The target is an ADP-ribose pyrophosphatase from Actinomycetes, or possibly one domain of it. The binding site spans a helix, nearby strands and a loop, and the binder is a 116-residue nanobody.

Target sequence: MTPQPETGPSDATIQRISSRIVYQNPWMQLREDEIRRPDGSQGIYSYVEKPDFALIIPVDRDGFHLVEQYRYPVSHRSWEFPQGTLPNREDGDPAELARRELAEETGLRAGRLYRLGLLYPAKGMSSQAFTVFVAQQLEVGQNSREHEEQDMRQRQFSQVDLEDMIRGGIVTDDSTIAAYMLYLLADPKRTLE

Starting nanobody: EVQLVESGGGLVQAGGSLRLFCAASGFTSSSYLSAWLRQAPGKRREWVALIGRSGFTLYADSVKDRFTISRDNAKNTVSLQMNSLKPEDTAIYFCAREGERGGFLWGQGTQVTVSS

Backbone model:
């Protein structure tokens, strides 16, 4: 069945036996897989597939640009770094997605954009990942999609104020907090890919 | 040795005003993060207002333009002015302050009851 060369003393991986879509809509698929565990036992694993997203940290000498938006599943508004996906069907470059999302949500264009890494927001239940970018040398470009979405707000916060918002529990988006940690740990001499 | 004590709660008619105080002792820093949270019966504790180290303030949408957080360094107090009170503001109000070693210290809370 599988011509796997992976025989070894610690050859312990969960393997897919079969897979089916239980539910889908334009934004997600709910899958149910039959799996084989390393001890040979079988089970079921259910998970969600969704398009990956990009998250952008727009920063200048005056601080960080965030957006505040309502998240329906948790019925809550929170300040977040700009982030989003495009409708499926595009094999898009994550960097181009990042520039587009930044411009749409904030109206900003980056003179410099570089990648910090890839993270998984809910890897126990979803295959979704996101790529973190830093946007620097910001210019006000096309005046933004803010006119089209009256719910979304934008504001710039100094580093001290953003950190106080995180410590104070105002920022509840784990992707934003994790991305900010990557930013803080970044080497100043780090090169763009 | 480090303590936070809330005061100023009580019973008030809808539309009225109330001012809460949070007295802190045992702190050495003059620049600190403080917040007010509240917990209504049967609800989770929720954030109400924050004042940051820079003096920056933020408010929950449910209290925006009605509540004002402020800090008085001379008295070592943080206060919450609550105007245009509504019955849904009924809760135990807690102050929280960033501790010297990180994390947050909490007071015991003060009851605010808004009658219709």
């Amino acid at each position: 069945m599988t011509p796997q060369p992976e025989t070894g003393p610690s050859d312990a991986t969960i393997q897919r036996i079969s897979s089916r879509i239980v539910y889908q809509n334009p934004w997600m698929q709910l899958r149910e897989d039959e799996i084989r565990r390393p001890d040979g036992s079988q089970g079921i694993y259910s998970y969600v597939e969704k398009p990956d997203f990009a998250l952008i940290i727009p920063v200048d000498r005056d601080g960080f640009h965030l957006v505040e938006q309502y998240r329906y599943p948790v019925s809550h508004r929170s300040w977040e770094f700009p982030q989003g996906t495009l409708p499926n069907r595009e094999d898009g470059d994550p960097a181009e997605l990042a520039r587009r999302e930044l411009a749409e949500e904030t109206g900003l264009r980056a003179g410099r954009l570089y990648r910090l890494g890839l993270l998984y927001p809910a890897k126990g239940m979803s295959s979704q990942a996101f790529t973190v970018f830093v946007a620097q040398q910001l210019e006000v470009g096309q005046n933004s999609r803010e006119h089209e979405e009256q719910d979304m707000r934008q504001r710039q916060f100094s580093q001290v104020d953003l950190e106080d918002m995180i410590r104070g529990g105002i920022v509840t988006d784990d992707s934003t907090i994790a991305a900010y940690m990557l930013y803080l740990l970044a080497d100043p001499k780090r090169t763009l890919e | 040795e480090v303590q936070l004590v809330e005061s100023g709660g009580g019973l008030v008619q809808a539309g009225g005003s109330l001012r809460l105080f949070c007295a802190a002792s045992g702190f050495t820093s003059s620049s600190y993060l403080s917040a007010w949270l509240r917990q209504a019966p049967g609800k989770r504790r929720e954030w109400v207002a924050l004042i940051g180290r820079s003096g920056f303030t933020l408010y929950a949408d449910s209290v925006k333009d009605r509540f004002t957080i402020s800090r008085d360094n001379a008295k070592n107090t943080v206060s919450l002015q609550m105007n245009s009170l509504k019955p849904e503001d009924t809760a135990i109000y807690f102050c929280a302050r960033e501790g010297e070693r990180g994390g947050f210290l909490w007071g015991q809370g003060t009851q605010v009851t808004v009658s219709s």

Numbering is sequential along each chain and follows no antibody scheme. All structures and binding effects described here come from computational prediction, not from laboratory tests.

On the target, the helix presents Val160, Asp161, Asp164, Met165, Arg167 and Gly168. The strands supply Arg77, Trp79, Arg155, Gln156 and Phe157, and the loop adds Ile170. Each candidate is compared with the parent sequence, meaning the best design so far. All mutations are in the nanobody.

## Candidate 1

Problem: What does F56I, an aromatic-to-aliphatic change in CDR2, do?

Solution: The predicted effect is positive. Phe56 lay against the target's Arg155, Phe157, Asp161 and Met165. Ile56 keeps only Phe157 and Asp161, while the binder's Leu58 now reaches target Ile170. A smaller hydrophobic group may let the neighbouring residues settle better. F56I joins the parent sequence.

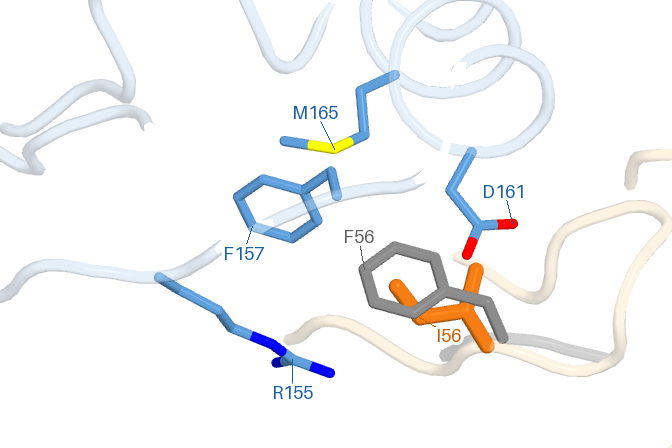
F56I beside target Arg155, Phe157, Asp161 and Met165, with the old side chain gray, the new one orange and target residues blue. Each close-up shows one of several predicted models, with close polar atoms joined by dashes; only those that persist from model to model count as bonds in the text.

## Candidate 2

Problem: How does G52L, which adds a side chain in CDR2, fare?

Solution: It underperforms badly in silico. Gly52 only grazed target Asp164, and with leucine the complex has no reliable predicted arrangement. Glycine allows unusual backbone shapes, so the loop may be disturbed, but there are no contacts to confirm this. The parent stays.

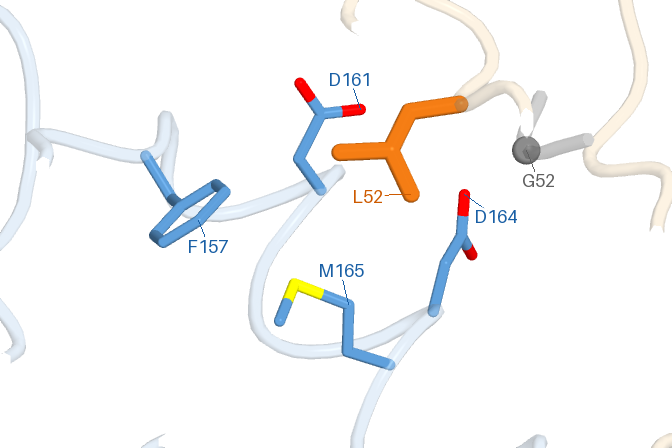
G52L with target Phe157, Asp161, Asp164 and Met165.

## Candidate 3

Problem: What happens with G52L/G99Y, which replaces glycines in CDR2 and CDR3?

Solution: The pair is predicted to be very harmful and is dropped. Gly52 was at the fringe of target Asp164, and Gly99 had no lasting contact. The binder again finds no dependable placement, so Tyr99 does not rescue Leu52.

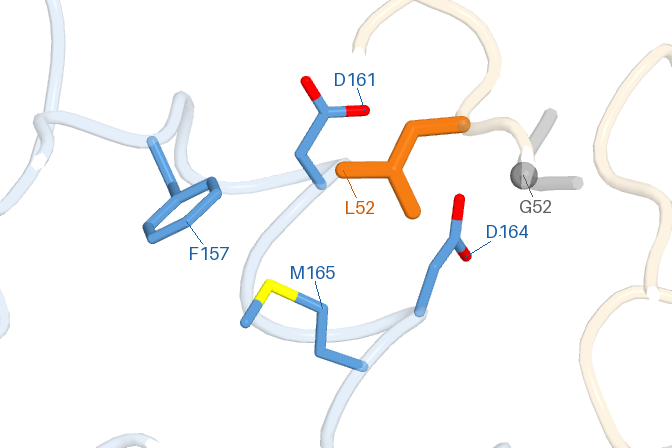
The G52L mutation of this pair, near target Phe157, Asp161, Asp164 and Met165.

## Candidate 4

Problem: What follows from removing a CDR3 charge with E98I?

Solution: The predicted effect is negative. Glu98 formed a salt bridge with target Arg167, whereas Ile98 rests against Asp164 and Arg167. The binder shifts, and its Arg53 trades a backbone hydrogen bond to target Asp164 for one to Asp161. Binder Leu33 loses Arg167, and Ile56 loses Asp161. In this parent, the new packing seems not to repay those losses, and Glu98 stays.

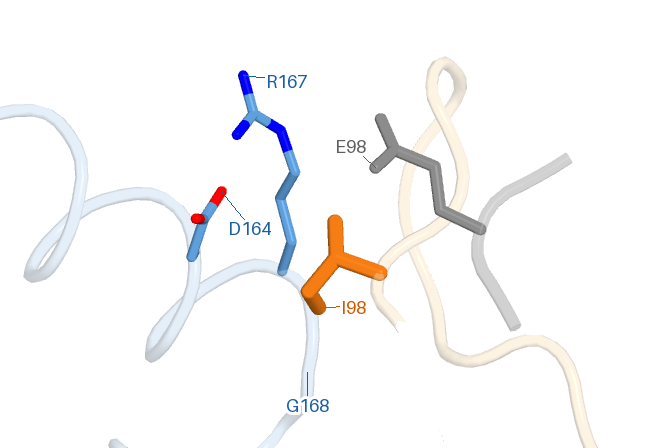
E98I with target Asp164, Arg167 and Gly168.

## Candidate 5

Problem: How does I56N, a polar residue of similar size, compare?

Solution: It falls far below the parent in silico. Ile56 packed against target Phe157 and Asp161, but with asparagine no binding mode can be trusted. An amide is probably a poor partner for the nonpolar ring of Phe157. Ile56 is retained.

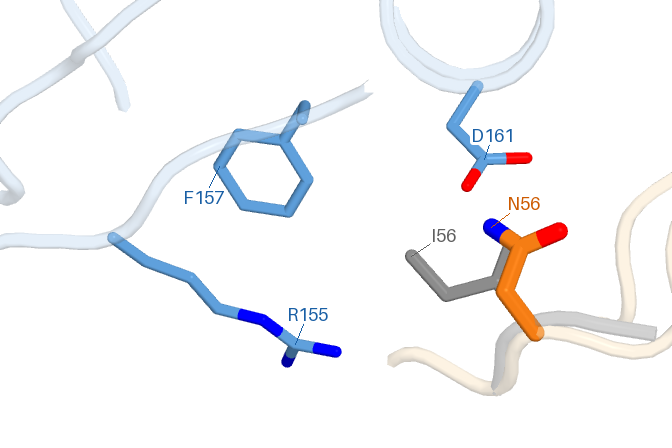
I56N laid onto the parent's pose, with target Arg155, Phe157 and Asp161.

## Candidate 6

Problem: What is the effect of S54V in CDR2?

Solution: It is predicted to be very harmful. Ser54 hydrogen-bonds to target Asp161, and the valine candidate has no convincing placement. Valine lacks the hydroxyl and would put methyl groups beside a carboxylate, which plausibly explains the loss. Serine stays.

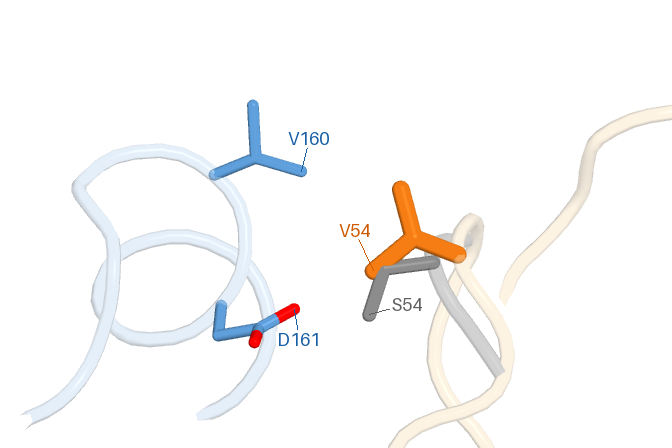
S54V superimposed on the parent's pose, with target Val160 and Asp161.

## Candidate 7

Problem: What does G52A/E98P do to the two loops?

Solution: The predicted effect is strongly negative, and the pair is discarded. The parent had Gly52 skimming target Asp164 and Glu98 paired with Arg167, while this candidate cannot be placed with confidence. Proline removes the charge and constrains the backbone, and alanine is stiffer than glycine. Either could be responsible.

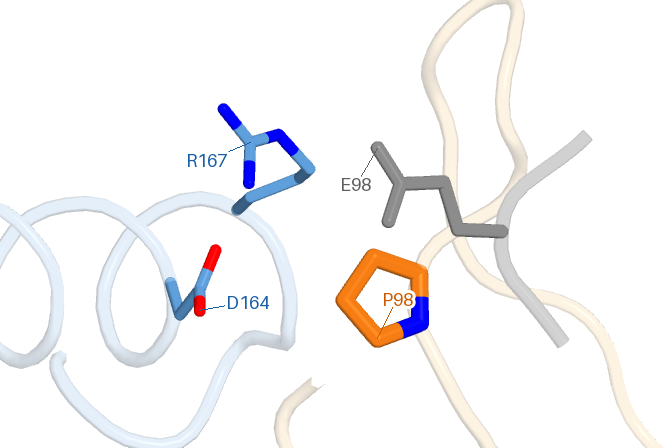
The E98P mutation of this pair, with target Asp164 and Arg167.

## Candidate 8

Problem: Does exchanging isomers with I56L matter?

Solution: The swap is predicted to be harmless, but no better. Leu56 keeps target Phe157 and Asp161 and adds Met165. Elsewhere, binder Glu98 gains packing on Arg167, while Leu58 loses Ile170. Either aliphatic shape seems to serve, and the parent keeps isoleucine.

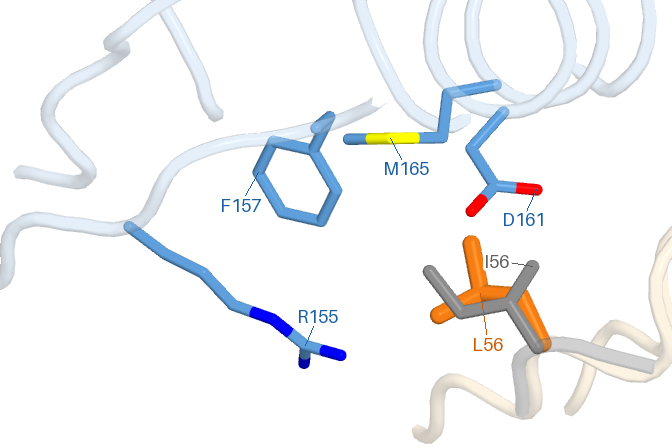
I56L with target Arg155, Phe157, Asp161 and Met165.

## Candidate 9

Problem: How does S29V/G52L, combining CDR1 and CDR2 mutations, perform?

Solution: It outperforms the parent in silico. Where Gly52 only brushed target Asp164, Leu52 packs against Phe157, Asp161 and Met165, covering a partly hydrophobic patch. The binder moves, bringing its Ile56 onto Arg155 and its Glu98 against Asp164 and Arg167. Binder Leu33 loses Arg167, and Arg53 gives up its packing and backbone hydrogen bond with Asp164.

G52L alone fared badly in this same parent, so S29V makes the difference in that comparison. Yet neither Ser29 nor Val29 steadily touches the target. An indirect effect on loop shape is possible, but the contacts do not explain it. Both mutations are carried forward.

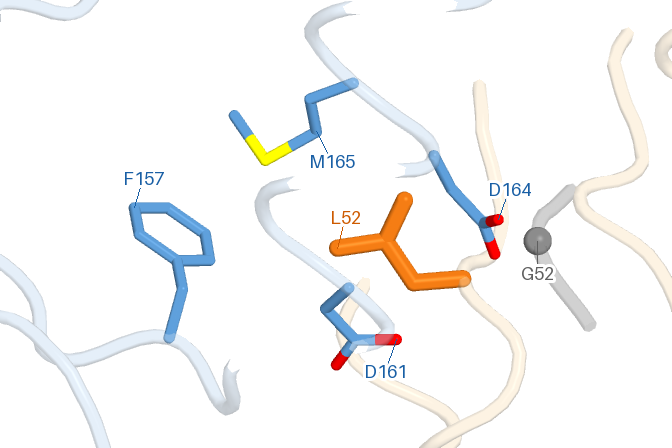
The G52L mutation of this pair, with target Phe157, Asp161, Asp164 and Met165.

## Candidate 10

Problem: What does G99Y do on its own?

Solution: The predicted effect is negative. Like the glycine, Tyr99 makes only glancing contact with target Arg167, although binder Glu100 gains a backbone hydrogen bond to that residue. The ring finds nothing substantial to cover and may restrict CDR3. Gly99 remains.

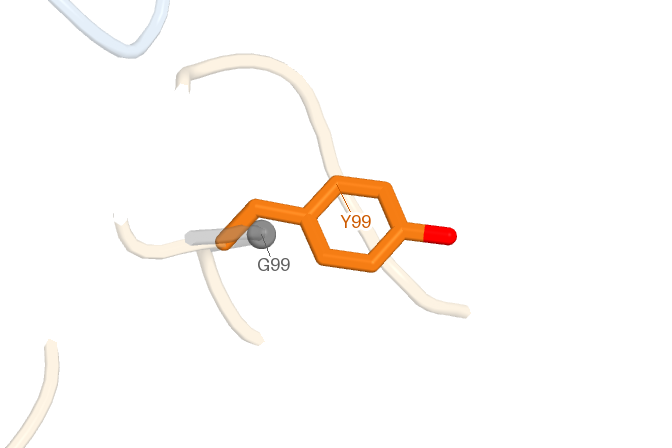
G99Y, with no target residue near enough to be drawn.

## Candidate 11

Problem: What comes of shortening a CDR1 side chain with L33A?

Solution: The candidate underperforms by a wide margin in silico. Both Leu33 and Ala33 touch target Asp164, so the contacts leave the drop unexplained. Leucine's bulk may fill space at the interface or support the neighbouring loops. It is kept.

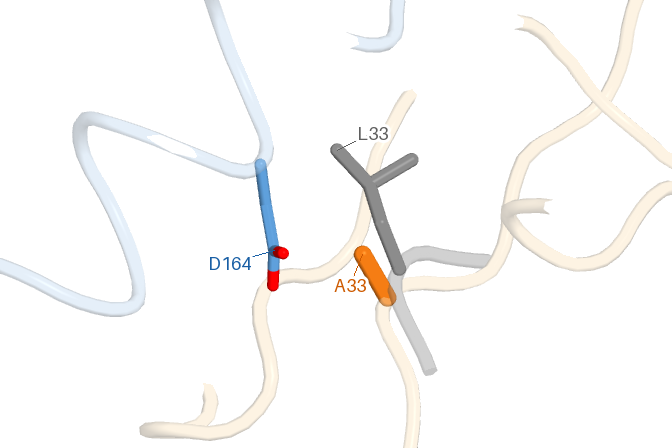
L33A beside target Asp164.

## Candidate 12

Problem: How does the CDR2 pair R53H/I56T fare?

Solution: It is predicted to be highly harmful and is set aside. Arg53 packed on target Val160, made a backbone hydrogen bond to Asp161 and formed a salt bridge with Asp164, despite lying near the positive Arg167. Ile56 covered Arg155 and Phe157. The candidate has no reliable binding mode. Histidine is shorter and mostly neutral, and threonine is more polar than isoleucine, so both mutations are suspects.

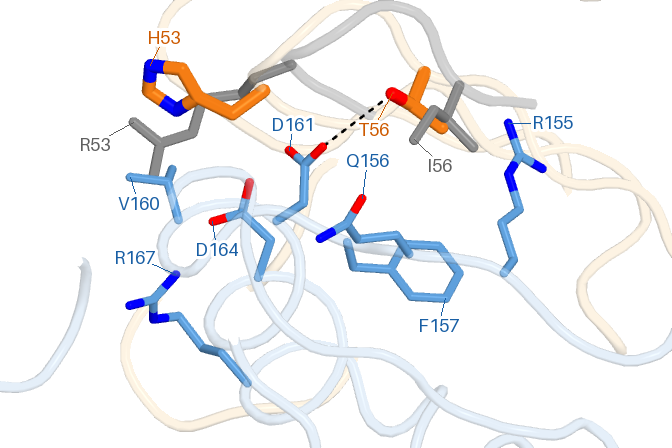
R53H/I56T with target Arg155, Gln156, Phe157, Val160, Asp161, Asp164 and Arg167.

## Candidate 13

Problem: What happens when I56Y installs a phenol ring?

Solution: The predicted effect is strongly negative. Tyr56 touches target Arg155 and Phe157 just as Ile56 did, so the partners alone give no explanation. Since isoleucine also beat phenylalanine earlier, this position probably prefers a compact aliphatic group to a ring. The parent is unchanged.

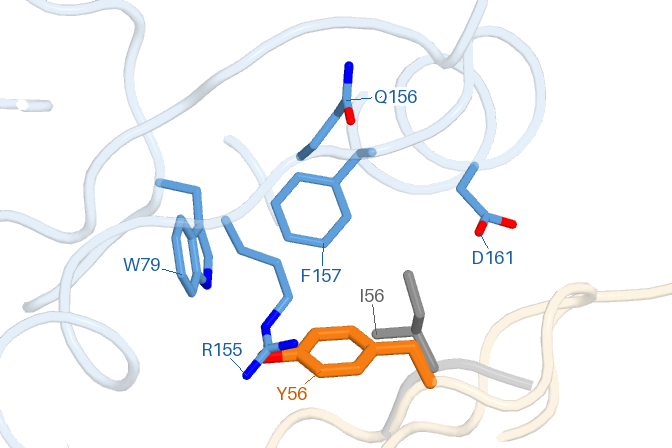
I56Y with target Trp79, Arg155, Gln156, Phe157 and Asp161.

## Candidate 14

Problem: What is the result of L52M/I56N?

Solution: It underperforms severely in silico and is not kept. Met52 preserves leucine's contacts with target Phe157, Asp161 and Met165. Asn56 exchanges packing on Arg155 and Phe157 for a hydrogen bond to Asp161. Binder Phe104 gains Ile170, while Arg53 loses Val160. The earlier I56N result makes asparagine the likelier cause, though methionine was not tried alone.

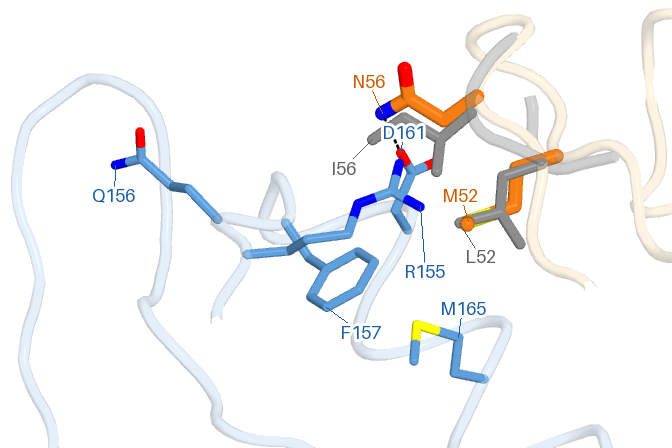
L52M/I56N with target Arg155, Gln156, Phe157, Asp161 and Met165.

## Candidate 15

Problem: What does E98I do in the parent that carries S29V/G52L?

Solution: Here it is predicted to be helpful. In this parent, Glu98 packed against target Asp164, Arg167 and Gly168, with a salt bridge to Arg167 and a hydrogen bond to the Gly168 backbone. It also sat close to the negative charge of Asp164. Ile98 simply packs on Arg167.

Relief of that repulsion may outweigh the lost polar bonds. No such close approach of charges appeared in the parent of candidate 4, which could explain the opposite outcomes. E98I enters the parent sequence.

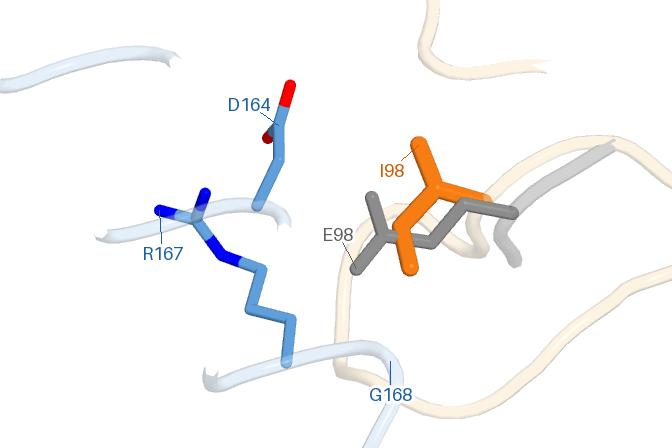
E98I near target Asp164, Arg167 and Gly168.

## Candidate 16

Problem: How does L52H, a polar ring in place of leucine, compare?

Solution: The predicted effect is sharply negative. Leu52 sat against target Phe157, Asp161 and Met165, whereas the histidine candidate has no trustworthy placement. A rigid, polar imidazole probably suits the phenylalanine and methionine surface poorly. Leucine stays.

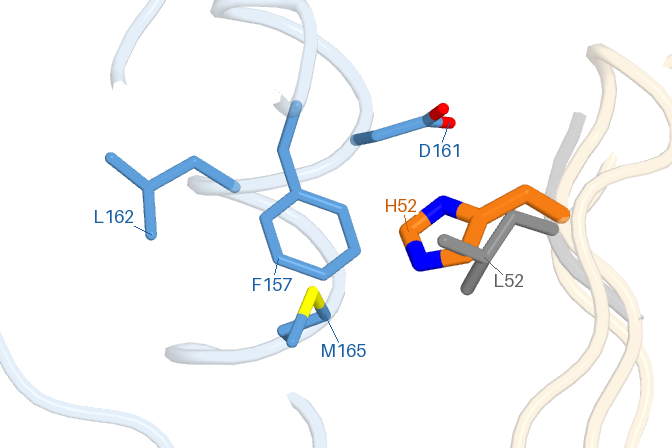
L52H laid onto the parent's pose, with target Phe157, Asp161, Leu162 and Met165.

## Candidate 17

Problem: What does F104S do in CDR3?

Solution: It is predicted to be very harmful. Phe104 lay on target Gly168, and Ser104 makes no lasting contact. Binder Ile98 also loses Arg167, and the backbone-to-backbone hydrogen bond between binder Gly103 and Arg167 disappears. Glycine leaves a flat surface for a ring, and that contact seems to hold the surrounding CDR3 in place. Phe104 is retained.

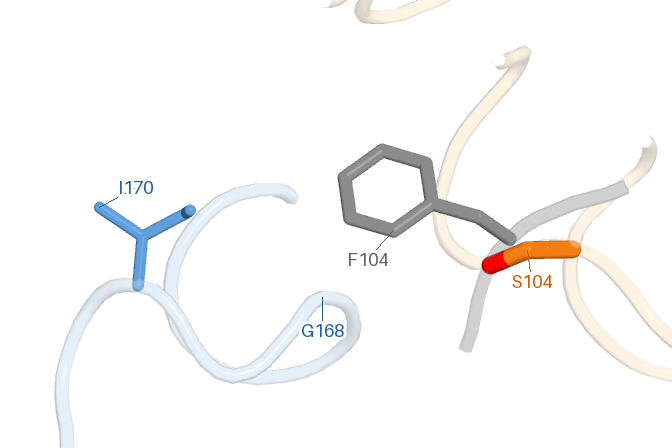
F104S with target Gly168 and Ile170.

## What the predictions favor

The best design is candidate 15, which carries S29V/G52L/F56I/E98I. It far outperforms the starting nanobody in silico, although confidence in its predicted interface is only moderate.

Final sequence: EVQLVESGGGLVQAGGSLRLFCAASGFTVSSYLSAWLRQAPGKRREWVALILRSGITLYADSVKDRFTISRDNAKNTVSLQMNSLKPEDTAIYFCARIGERGGFLWGQGTQVTVSS

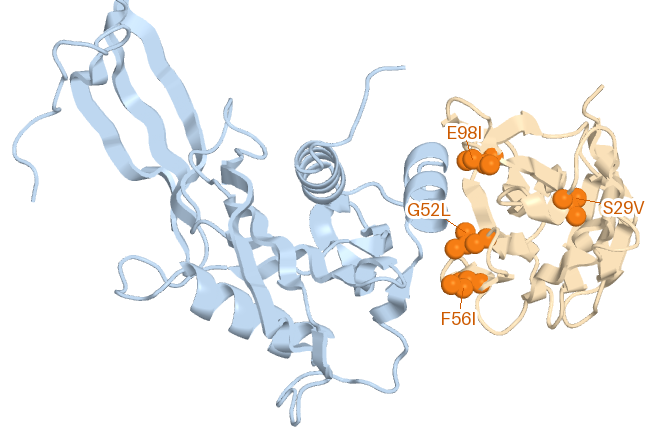
The whole final complex, with the target pale blue, the binder pale orange and side chains that differ from the start as orange spheres.

The predictions favor aliphatic side chains over the target's Phe157 and Met165. Binder Leu52 covers both, but is favored only in company with Val29. Position 56 does best with isoleucine, and leucine matched it in an earlier parent. Leu58 extends this patch to target Trp79. Framework Trp47 and Leu50 cover target Ile170, and Asp61 pairs with Arg77, though none of these four residues, nor Leu58's partners, was probed by mutation.

Along the helix, the target's acidic residues appear to want polar partners: the Ser54 hydroxyl for Asp161 and the Arg53 charge for Asp164, the latter changed only as part of a pair. Position 33 favors leucine's bulk beside Asp164. In CDR3, the predictions favor the Phe104 ring on target Gly168, glycine at 99 and, once Val29 and Leu52 are present, isoleucine at 98 against Arg167.

They disfavor polar or aromatic residues at 56, histidine at 52, valine at 54, tyrosine at 99, small side chains at 33 or 104, and an acid held close to target Asp164. Positions 52 and 98 each gave opposite results in different settings, so a mutation there is best judged with the rest of the sequence.